# Substitutions in an antibody Fv against an anti-sigma factor antagonist

The target is an anti-sigma factor antagonist from Streptomycetaceae.

Target sequence: MHTLSVAITRQHDTVVLHPRGDVDHDSAPALTGVLEELDQSWRSLAVDLSSVPFMDSAGLHALLSLERRCRDRGVPLTLTGVGEQPGRLLELVGLAEFFTVAG

Starting Fv, numbered sequentially along each chain: VH: EVQLVQSGAEVKKPGESLKISCKGSGYTSEYLQIGWVRQMPGKGLEWMGIILIGKSSIRYSPSFQGQVTISADKSITTAYLQWSSLKASDTAMYYCARVEFDGEIYIFHWGQGTLVTVSS VL: DIVMTQTPLSSPVTLGQPASISCRSSQSLLFSDNLIALYWLQQRPGQPPRLLIYEASNRYSGVPDRFSGSGAGTDFTLKISRVEAEDVGVYYCMQSLQKPYTFGGGTKVEIK

Predicted starting complex, target first:
């Protein structure tokens, strides 16, 4: 059982995902599954990690999956609000500079 | 499955330049990373630096910063290690290594090595 | 930089007997409750390094079950339960908790 919730906000062509809680093996499908609920009209994706205190390798794979889906569609993915632990995980695995990160 | 194939052995004189390569083959990802490791004759392993191929983002170990250049060509999935002016002390075996995401995000795969010999 | 200290430097072993290699880090290699950034590598004579153990205790694919890793924090051990002729070589621990990645000095396993 996981306690992750994912809120969606949308302005114009940009969709913003707001996960709240840990993104790990049990909860990661809730994050990636959100894209299945969206129509095909969005032109940009942002993931606001400010309410994500912890990620493991499954959470990282979820972010990579979202990035791959965006790349396949030719649209940008941006991460915002990257907290201390998720940022340390990205640095640990050498992917801190792979993602576009905004303030 | 990714395999790493390094360029062949090199015999050089002090002051010459050199660029050696490490090519990944098989299935690769946009987040492929290649590191370089030096092994001086009879000595242990030393991490030199790592490059994120798709972004050309490089992190050098401090003792190698300014001593070598790490670069990549994403279109052929190849990382390079380069000296502008070789010294006799650069004589060593040079290995490349990659980090693979395989559910176990800390898996390292190694190339066969490139022997570089620098002598007068 | 995280300093990795291996002992012994050389481990001559009778065939079929166990070998034990120690690795100490200058600071904890624990990233999270379940993730320890410690690896064991084997380098047979004339060959490149190869991965044996990842995350302190997990055998990599194709590695015989006579190899086992253990430890947490700053103290780690690689054990070979019954040394075979093909196990001759130098064994390294490596940390990936922070850059630059660093190696232990190596332990030579040889048959006496």
């Amino acid at each position: 059982m996981h306690t992750l919730s994912v809120a969606i906000t949308r302005q114009h062509d940009t969709v913003v995902l707001h996960p709240r809680g840990d993104v790990d093996h049990d909860s990661a499908p809730a994050l990636t599954g959100v894209l299945e609920e969206l129509d095909q009209s969005w032109r940009s994706l942002a993931v606001d990690l400010s309410s994500v205190p912890f990620m493991d390798s499954a959470g990282l794979h979820a972010l990579l999956s979202l990035e791959r889906r965006c790349r396949d569609r030719g649209v940008p993915l941006t991460l915002t609000g990257v907290g201390e632990q998720p940022g340390r995980l990205l640095e640990l695995v050498g992917l801190a500079e792979f993602f576009t990160v905004a303030g | 499955e990714v395999q790493l194939v390094q360029s062949g052995a090199e015999v050089k004189k002090p002051g010459e330049s050199l660029k050696i390569s490490c090519k990944g083959s098989g299935y690769t990802s946009e987040y492929l990373q290649i590191g370089w490791v030096r092994q001086m004759p009879g000595k242990g392993l030393e991490w030199m630096g790592i490059i994120l191929i798709g972004k050309s983002s490089i992190r050098y170990s401090p003792s190698f910063q300014g001593q070598v250049t790490i670069s990549a060509d994403k279109s052929i999935t190849t990382a390079y290690l380069q000296w502008s002016s070789l010294k006799a002390s650069d004589t060593a075996m040079y290995y490349c290594a990659r980090v693979e995401f395989d559910g176990e995000i800390y898996i390292f795969h190694w190339g066969q090595g490139t022997l570089v010999t620098v002598s007068s | 930089d995280i300093v990795m200290t291996q002992t012994p430097l050389s481990s001559p072993v009778t065939l079929g007997q166990p070998a034990s290699i120690s690795c100490r880090s200058s600071q904890s290699l624990l990233f999270s409750d379940n993730l320890i950034a410690l690896y064991w590598l084997q380098q047979r004579p004339g060959q490149p390094p190869r991965l044996l153990i990842y995350e302190a205790s997990n055998r990599y694919s194709g590695v015989p079950d006579r190899f086992s890793g253990s430890g947490a924090g700053t103290d780690f051990t690689l054990k070979i339960s019954r040394v075979e002729a093909e196990d001759v070589g130098v064994y390294y621990c490596m940390q990936s908790l922070q850059k630059p990645y660093t190696f232990g000095g190596g332990t030579k396993v040889e048959i006496k």

All structures and binding effects described here are computed, not measured.

## Design 1

The substitutions are heavy-chain G103P/Y106I/I107T and light-chain S96T. Initially, heavy-chain Tyr106 packs against target Val93 and Gly103 grazes target Ser57 and His61; the other positions make little contact.

Computed binding goes up, and this design becomes the parent. Heavy-chain Ile106 meets target Leu92, and the light-chain Phe31 backbone gains a hydrogen bond to target Arg88. Proline may stiffen CDR-H3, although no substitution is tested alone.

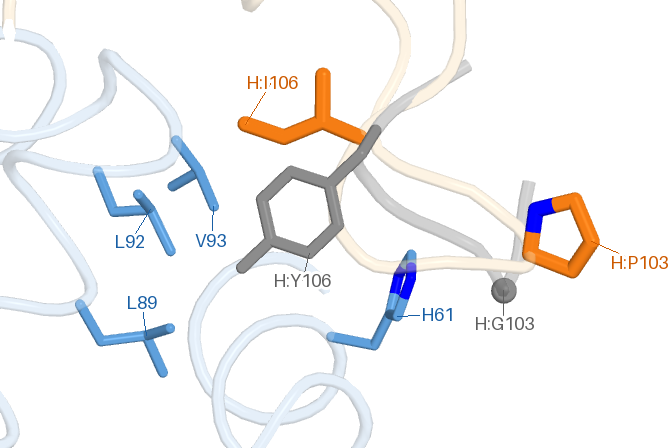
Heavy-chain Y106I/G103P, with old side chains gray, new ones orange, and target His61, Leu89, Leu92 and Val93 blue. Dashes in these pictures mark polar contacts in a single prediction; some don't hold up in repeat predictions, and the text doesn't count them.

## Design 2

Heavy-chain Y31W/F101Y/D102S changes Tyr31, which contacts target Leu64, Leu95 and Phe98; Phe101, which contacts target Leu60, His61, Leu64 and Leu95; and Asp102, beside target His61.

Computed binding goes down sharply, and no reliable pose emerges. The leucine-rich surface may not accommodate a larger ring or an added hydroxyl.

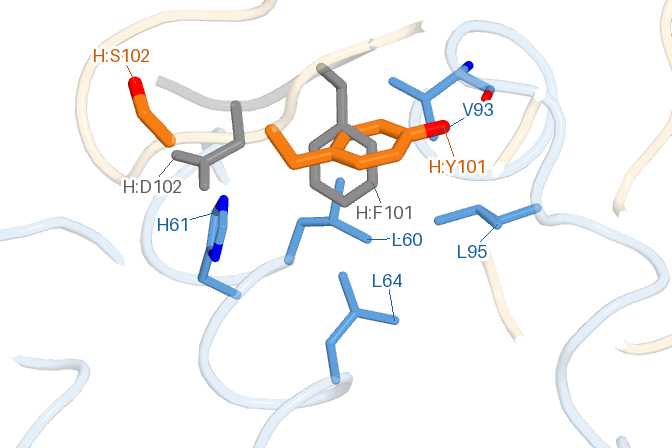
Heavy-chain F101Y/D102S with target Leu60, His61, Leu64 and Leu95.

## Design 3

Heavy-chain R59N/I106V is paired with light-chain F31I. In the parent, heavy-chain Arg59 forms salt bridges with target Glu91 and Glu97, and Ile106 touches target Leu92. Light-chain Phe31 lies against target Arg88, Leu89 and Leu92.

Computed binding goes far down, leaving the Fv's placement uncertain. Losing the complementary charge, the flat aromatic face or both could be responsible.

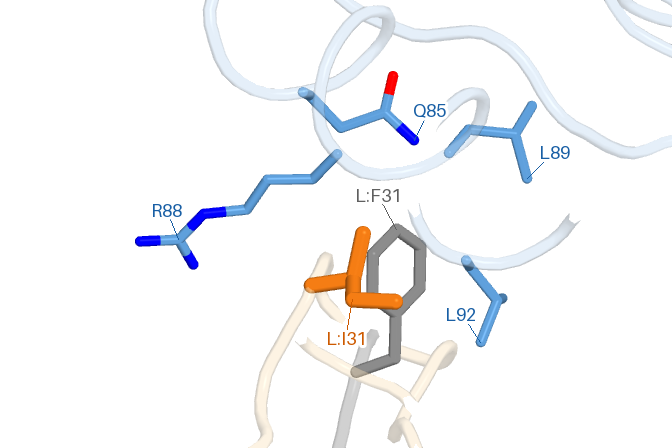
Light-chain F31I with target Gln85, Arg88, Leu89 and Leu92.

## Design 4

This design combines heavy-chain Y31M/L52I with light-chain L35F/L97R. Heavy-chain Tyr31 and Leu52 both rest on target Phe98. Light-chain Leu35 packs against target Leu92, which light-chain Leu97 only brushes.

The set sends computed binding steeply down. No dependable structure shows why, but reshaping side chains around both hydrophobic patches may spoil their fit.

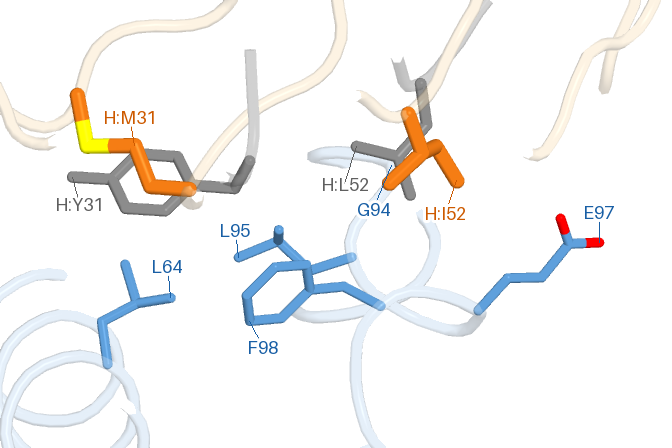
Heavy-chain Y31M/L52I with target Leu64, Leu95 and Phe98.

## Design 5

Heavy-chain F101V and light-chain F31S/T96S replace the heavy-chain ring on the target's Leu60/Leu64/Leu95 patch, the light-chain ring on target Arg88, Leu89 and Leu92, and a threonine skimming target Leu92.

Computed binding goes down by a wide margin, with no trustworthy pose. The smaller side chains probably bury too little nonpolar surface.

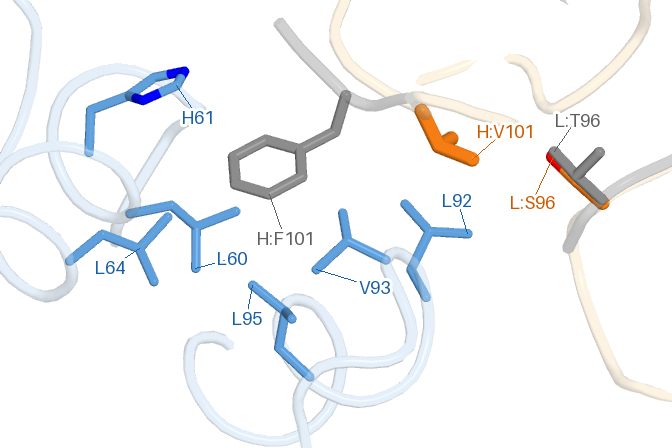
Heavy-chain F101V and light-chain T96S, overlaid on the parent's pose, with target Leu60, Leu64, Leu92 and Leu95.

## Design 6

In heavy-chain G54S/D102S/I105G, Gly54 starts without a steady contact, Asp102 lies against target His61, and Ile105 touches target Ser57 and Leu92.

Computed binding goes up, and all three substitutions are carried forward. The new residues touch the target only lightly, but heavy-chain Pro103 now packs against target Ala58 and His61. Packing is lost between heavy-chain Ser57 and target Glu97, and between heavy-chain Phe101 and target His61. Smaller neighbors may let the proline settle onto the target helix.

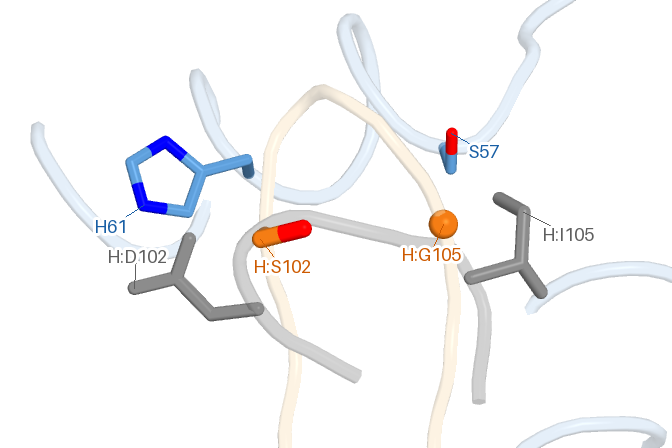
Heavy-chain I105G/D102S with target Ser57 and His61, the earlier binder overlaid on the new pose.

## Design 7

Heavy-chain P103N/G105I/I106Y alters CDR-H3, where Pro103 contacts target Ala58 and His61 and hydrogen-bonds through its backbone to target Ser57. Heavy-chain Gly105 grazes that serine, and Ile106 meets target Val93.

Here computed binding goes down. Heavy-chain Tyr106 still reaches target Val93, but Asn103 and Ile105 of the loop have no steady partner, and the salt bridge from heavy-chain Glu30 to target Arg71 disappears. Gains elsewhere, including heavy-chain Glu104 against target Ala58, apparently do not compensate.

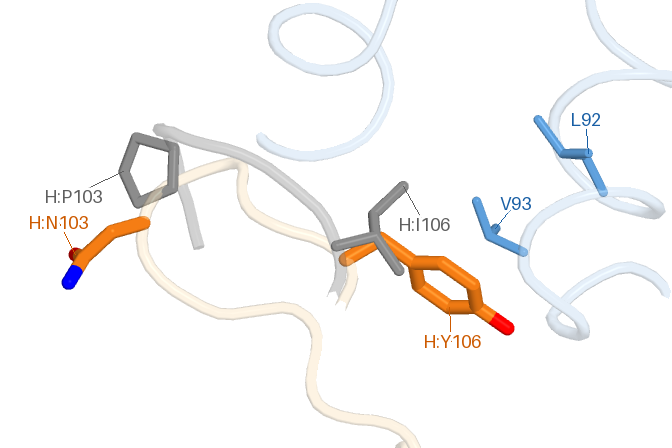
Heavy-chain P103N/I106Y with target Leu92 and Val93, the parent overlaid on the new pose.

## Design 8

Heavy-chain L32D/F101I accompanies light-chain S32T. Heavy-chain Phe101 sits among target Leu60, Leu64, Val93 and Leu95, while heavy-chain Leu32 has no stable contact. Light-chain Ser32 brushes target Phe54.

Computed binding is essentially unchanged, so the parent stays. Heavy-chain Ile101 keeps the same partners, heavy-chain Tyr31 gains target Leu95, and light-chain Thr32 packs against target Phe54. An aromatic ring at heavy-chain position 101 therefore seems dispensable.

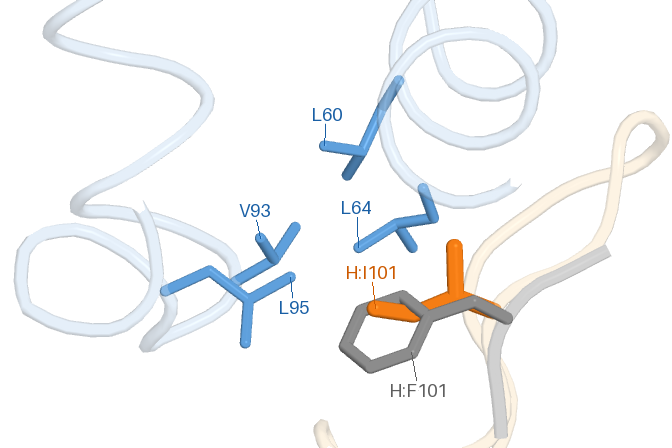
Heavy-chain F101I with target Leu60, Leu64, Val93 and Leu95.

## Design 9

Heavy-chain Y31D/L52Q/K55M replaces residues that all contact target Phe98; the tyrosine also reaches target Leu64.

Computed binding goes down markedly, and the complex cannot be modelled with confidence. Aspartate and glutamine are probably poor partners for a phenyl ring, since burying polar groups costs them their hydration.

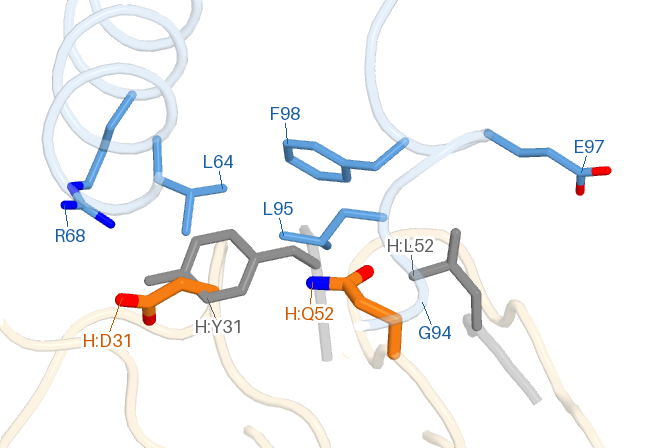
Heavy-chain L52Q/Y31D with target Leu64, Arg68, Leu95 and Phe98.

## Design 10

Of the residues changed by heavy-chain E100D/F101I/F108W, only Phe101 steadily touches the target, at Leu60, Leu64, Val93 and Leu95.

Computed binding goes up, making this the parent. Heavy-chain Ile101 retains those contacts, Tyr31 adds target Leu95, and the Ser102 backbone hydrogen-bonds to target Ser57. Light-chain Asp33 now meets target Phe54. Because F101I also appears in the neutral Design 8, the other substitutions may help indirectly by adjusting the loop.

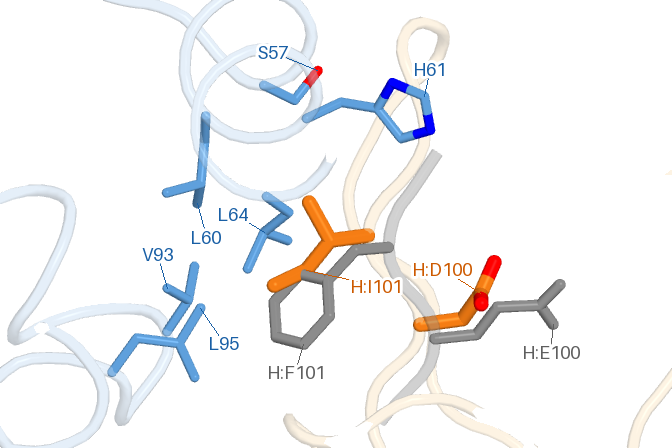
Heavy-chain F101I/E100D with target Ser57, Leu60, Leu64, Val93 and Leu95.

## Design 11

The substitutions are heavy-chain S57F/I101W and light-chain F31I. Heavy-chain Ser57 hydrogen-bonds to target Glu97, heavy-chain Ile101 occupies the leucine-rich patch, and light-chain Phe31 covers target Arg88, Leu89 and Leu92.

Computed binding goes down substantially, without a credible pose. Tryptophan may be too bulky, although removing the serine hydroxyl or the light-chain ring could matter as much.

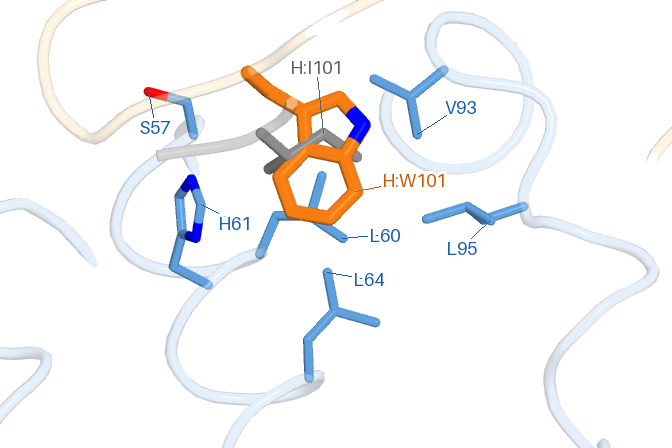
Heavy-chain I101W with target Leu60, Leu64, Val93 and Leu95.

## Design 12

Heavy-chain P103T and light-chain F31W/A37Y replace the proline on target Ser57, Ala58 and His61, the phenylalanine on target Arg88, Leu89 and Leu92, and an alanine without steady contacts.

Together they drive computed binding far down. Heavy-chain Thr103 keeps only target His61, and light-chain Trp31 only target Arg88. Light-chain Tyr37 takes over from light-chain Leu35 on target Leu92. The larger rings may disturb packing more than new hydrogen bonds to target Arg88 and Leu92 can repay.

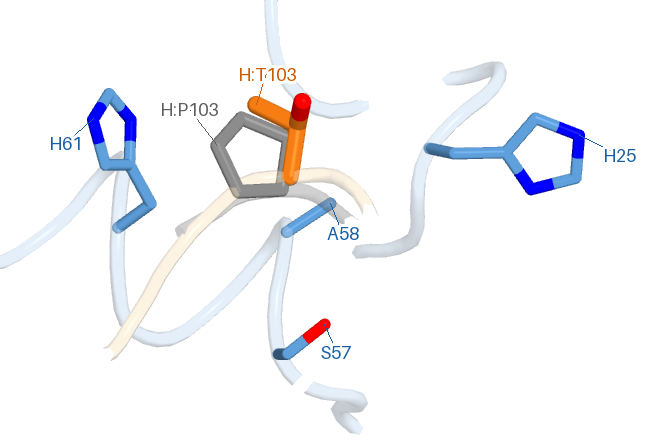
Heavy-chain P103T with target His25, Ser57, Ala58 and His61.

## Design 13

Heavy-chain S102P/G105R joins light-chain F31L. The backbones of heavy-chain Ser102 and Gly105 hydrogen-bond to target Ser57, while light-chain Phe31 lies along the target helix bearing Leu89.

Computed binding goes down sharply, and the binding mode is unresolved. Proline lacks an amide hydrogen and arginine needs room, so either could disrupt the loop's close approach; leucine may also stand in poorly for the ring.

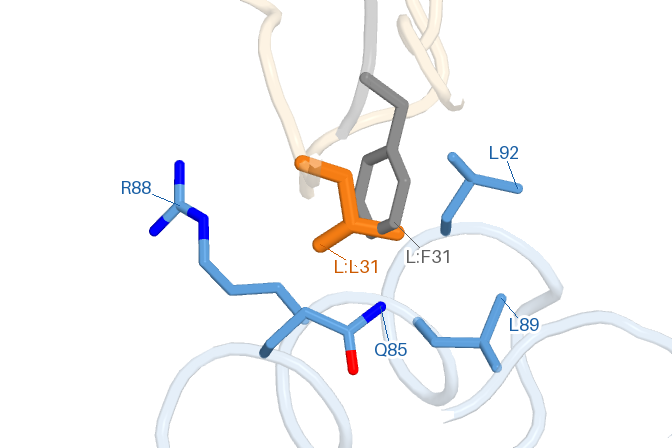
Light-chain F31L with target Gln85, Arg88, Leu89 and Leu92.

## Design 14

This design carries heavy-chain Y31F/P103V/G105M and light-chain Y101F. Heavy-chain Tyr31 contacts target Leu64, Leu95 and Phe98, heavy-chain Pro103 and Gly105 hydrogen-bond to target Ser57, and light-chain Tyr101 skims target Leu92.

Computed binding goes down steeply. Heavy-chain Phe31 and Val103 preserve their predecessors' contacts, while heavy-chain Met105 loses its hydrogen bond and light-chain Phe101 has no steady partner. These modest changes do not readily explain so large a drop.

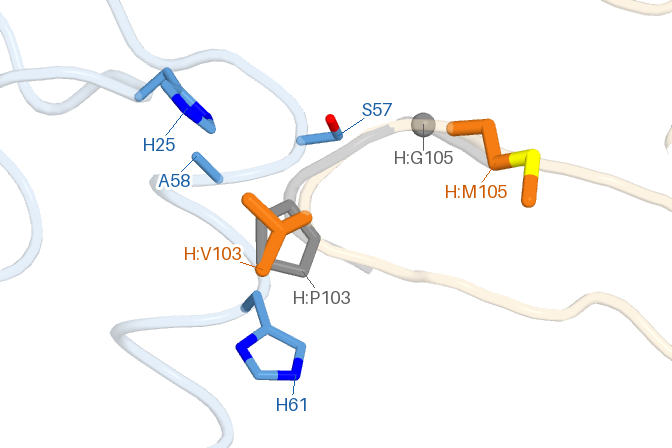
Heavy-chain P103V/G105M with target His25, Ser57, Ala58 and His61.

## Design 15

Heavy-chain I101Y and light-chain F31Y/L35M alter the isoleucine in the leucine-rich patch and the light-chain residues packed against target Leu92.

The combination takes computed binding far down. Heavy-chain Tyr101 adds a hydrogen bond to the target Val93 backbone, but heavy-chain Tyr31 loses target Leu95 and heavy-chain Ser102 loses its bond to target Ser57. Light-chain Tyr31 trades packing against target Arg88 for a backbone hydrogen bond, and light-chain Met35 shifts to target Asp56. Placing hydroxyls against nonpolar surfaces may cost more than the new bonds return.

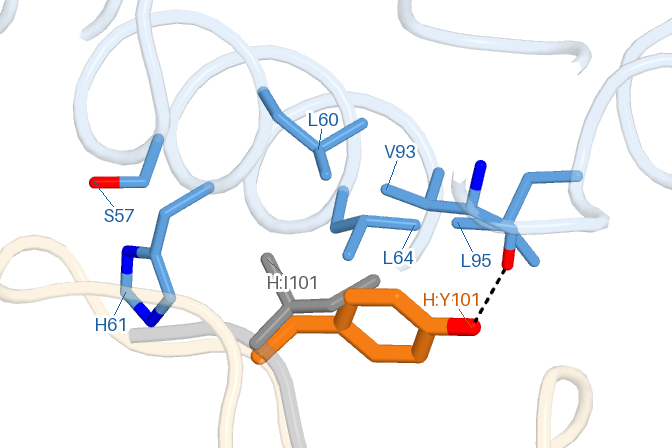
Heavy-chain I101Y with target Leu60, Leu64, Val93 and Leu95.

## Design 16

Heavy-chain L52V/R59K is combined with light-chain L35T. Heavy-chain Leu52 rests on target Phe98 and light-chain Leu35 on target Leu92. In this parent, heavy-chain Arg59 only grazes target Glu91 and Glu97.

Computed binding goes down heavily. Heavy-chain Val52 merely brushes target Gly94, and the other new residues make no stable contact. The shorter, β-branched side chains probably cannot reach the surfaces the leucines cover.

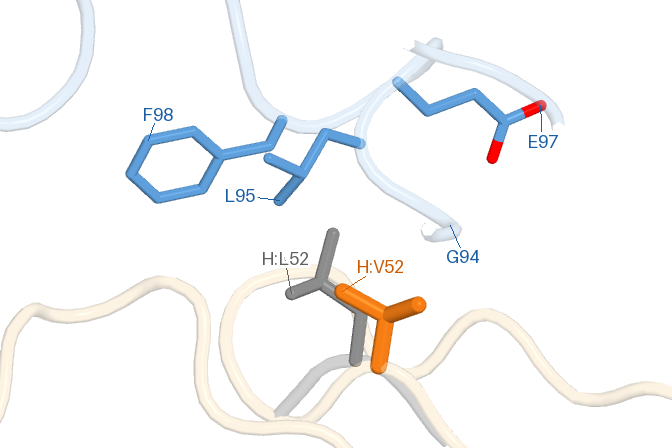
Heavy-chain L52V with target Gly94, Leu95, Glu97 and Phe98.

## Design 17

Heavy-chain I101F/P103G/E104D changes Ile101 in the leucine-rich patch, Pro103 against target Ala58 and His61, and Glu104, which lightly touches target Ser57.

Computed binding goes down by a large amount. Heavy-chain Phe101 keeps the patch and adds target His61, but heavy-chain Gly103 and Asp104 disengage, and the loop's backbone hydrogen bonds to target Ser57 vanish. As earlier parents tolerate the phenylalanine, loosening of the loop by glycine is a likelier cause.

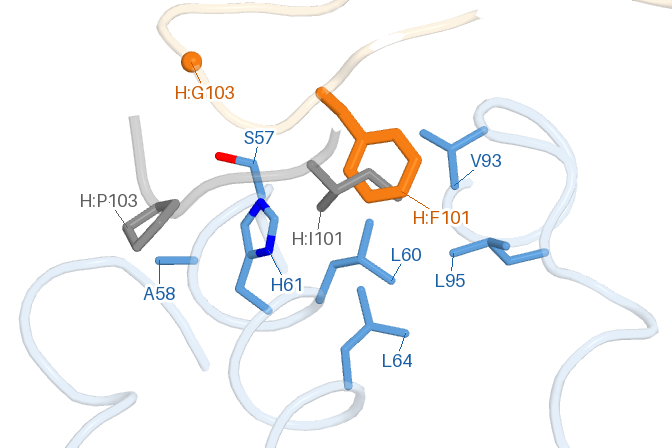
Heavy-chain I101F/P103G with target Ser57, Ala58, Leu60 and His61.

## Final design and target preferences

Design 10 is the best overall, with a confidently modelled interface and computed binding far above that of the starting Fv. It carries heavy-chain G54S/E100D/F101I/D102S/G103P/I105G/Y106I/I107T/F108W and light-chain S96T.

Final sequence: VH: EVQLVQSGAEVKKPGESLKISCKGSGYTSEYLQIGWVRQMPGKGLEWMGIILISKSSIRYSPSFQGQVTISADKSITTAYLQWSSLKASDTAMYYCARVDISPEGITWHWGQGTLVTVSS VL: DIVMTQTPLSSPVTLGQPASISCRSSQSLLFSDNLIALYWLQQRPGQPPRLLIYEASNRYSGVPDRFSGSGAGTDFTLKISRVEAEDVGVYYCMQTLQKPYTFGGGTKVEIK

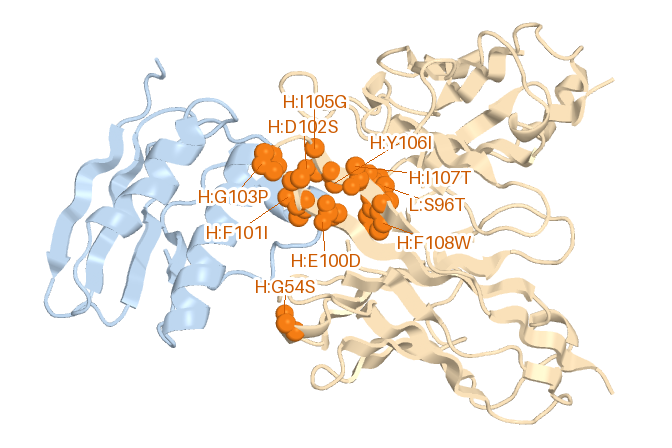
The final complex, with the target pale blue, the binder pale orange, and side chains that differ from the start as orange spheres.

The predictions favor closely fitted hydrophobic side chains, although each preference is inferred from grouped substitutions. Heavy-chain position 101 suits isoleucine or phenylalanine against target Leu60, Leu64, Val93 and Leu95. Heavy-chain Tyr31 and Leu52 cover target Phe98, and heavy-chain Ile106 meets target Val93. Light-chain Phe31 lies on target Arg88, Leu89 and Leu92, with light-chain Leu35 sharing the last of these.

They also favor a compact CDR-H3 tip, with heavy-chain Pro103 against target Ala58 and His61, and small residues at 102 and 105 that let the backbone hydrogen-bond to target Ser57. Among polar contacts, heavy-chain Glu30, Gln33 and Ser57 pair with target Arg71, the Val93 backbone and Glu97, respectively.

Predicted binding is poorer in designs that replace heavy-chain Tyr31, Leu52 or Pro103, or light-chain Phe31 or Leu35, even with similar residues. The same holds for designs that enlarge heavy-chain Gly105 or put valine, tyrosine or tryptophan at heavy-chain position 101.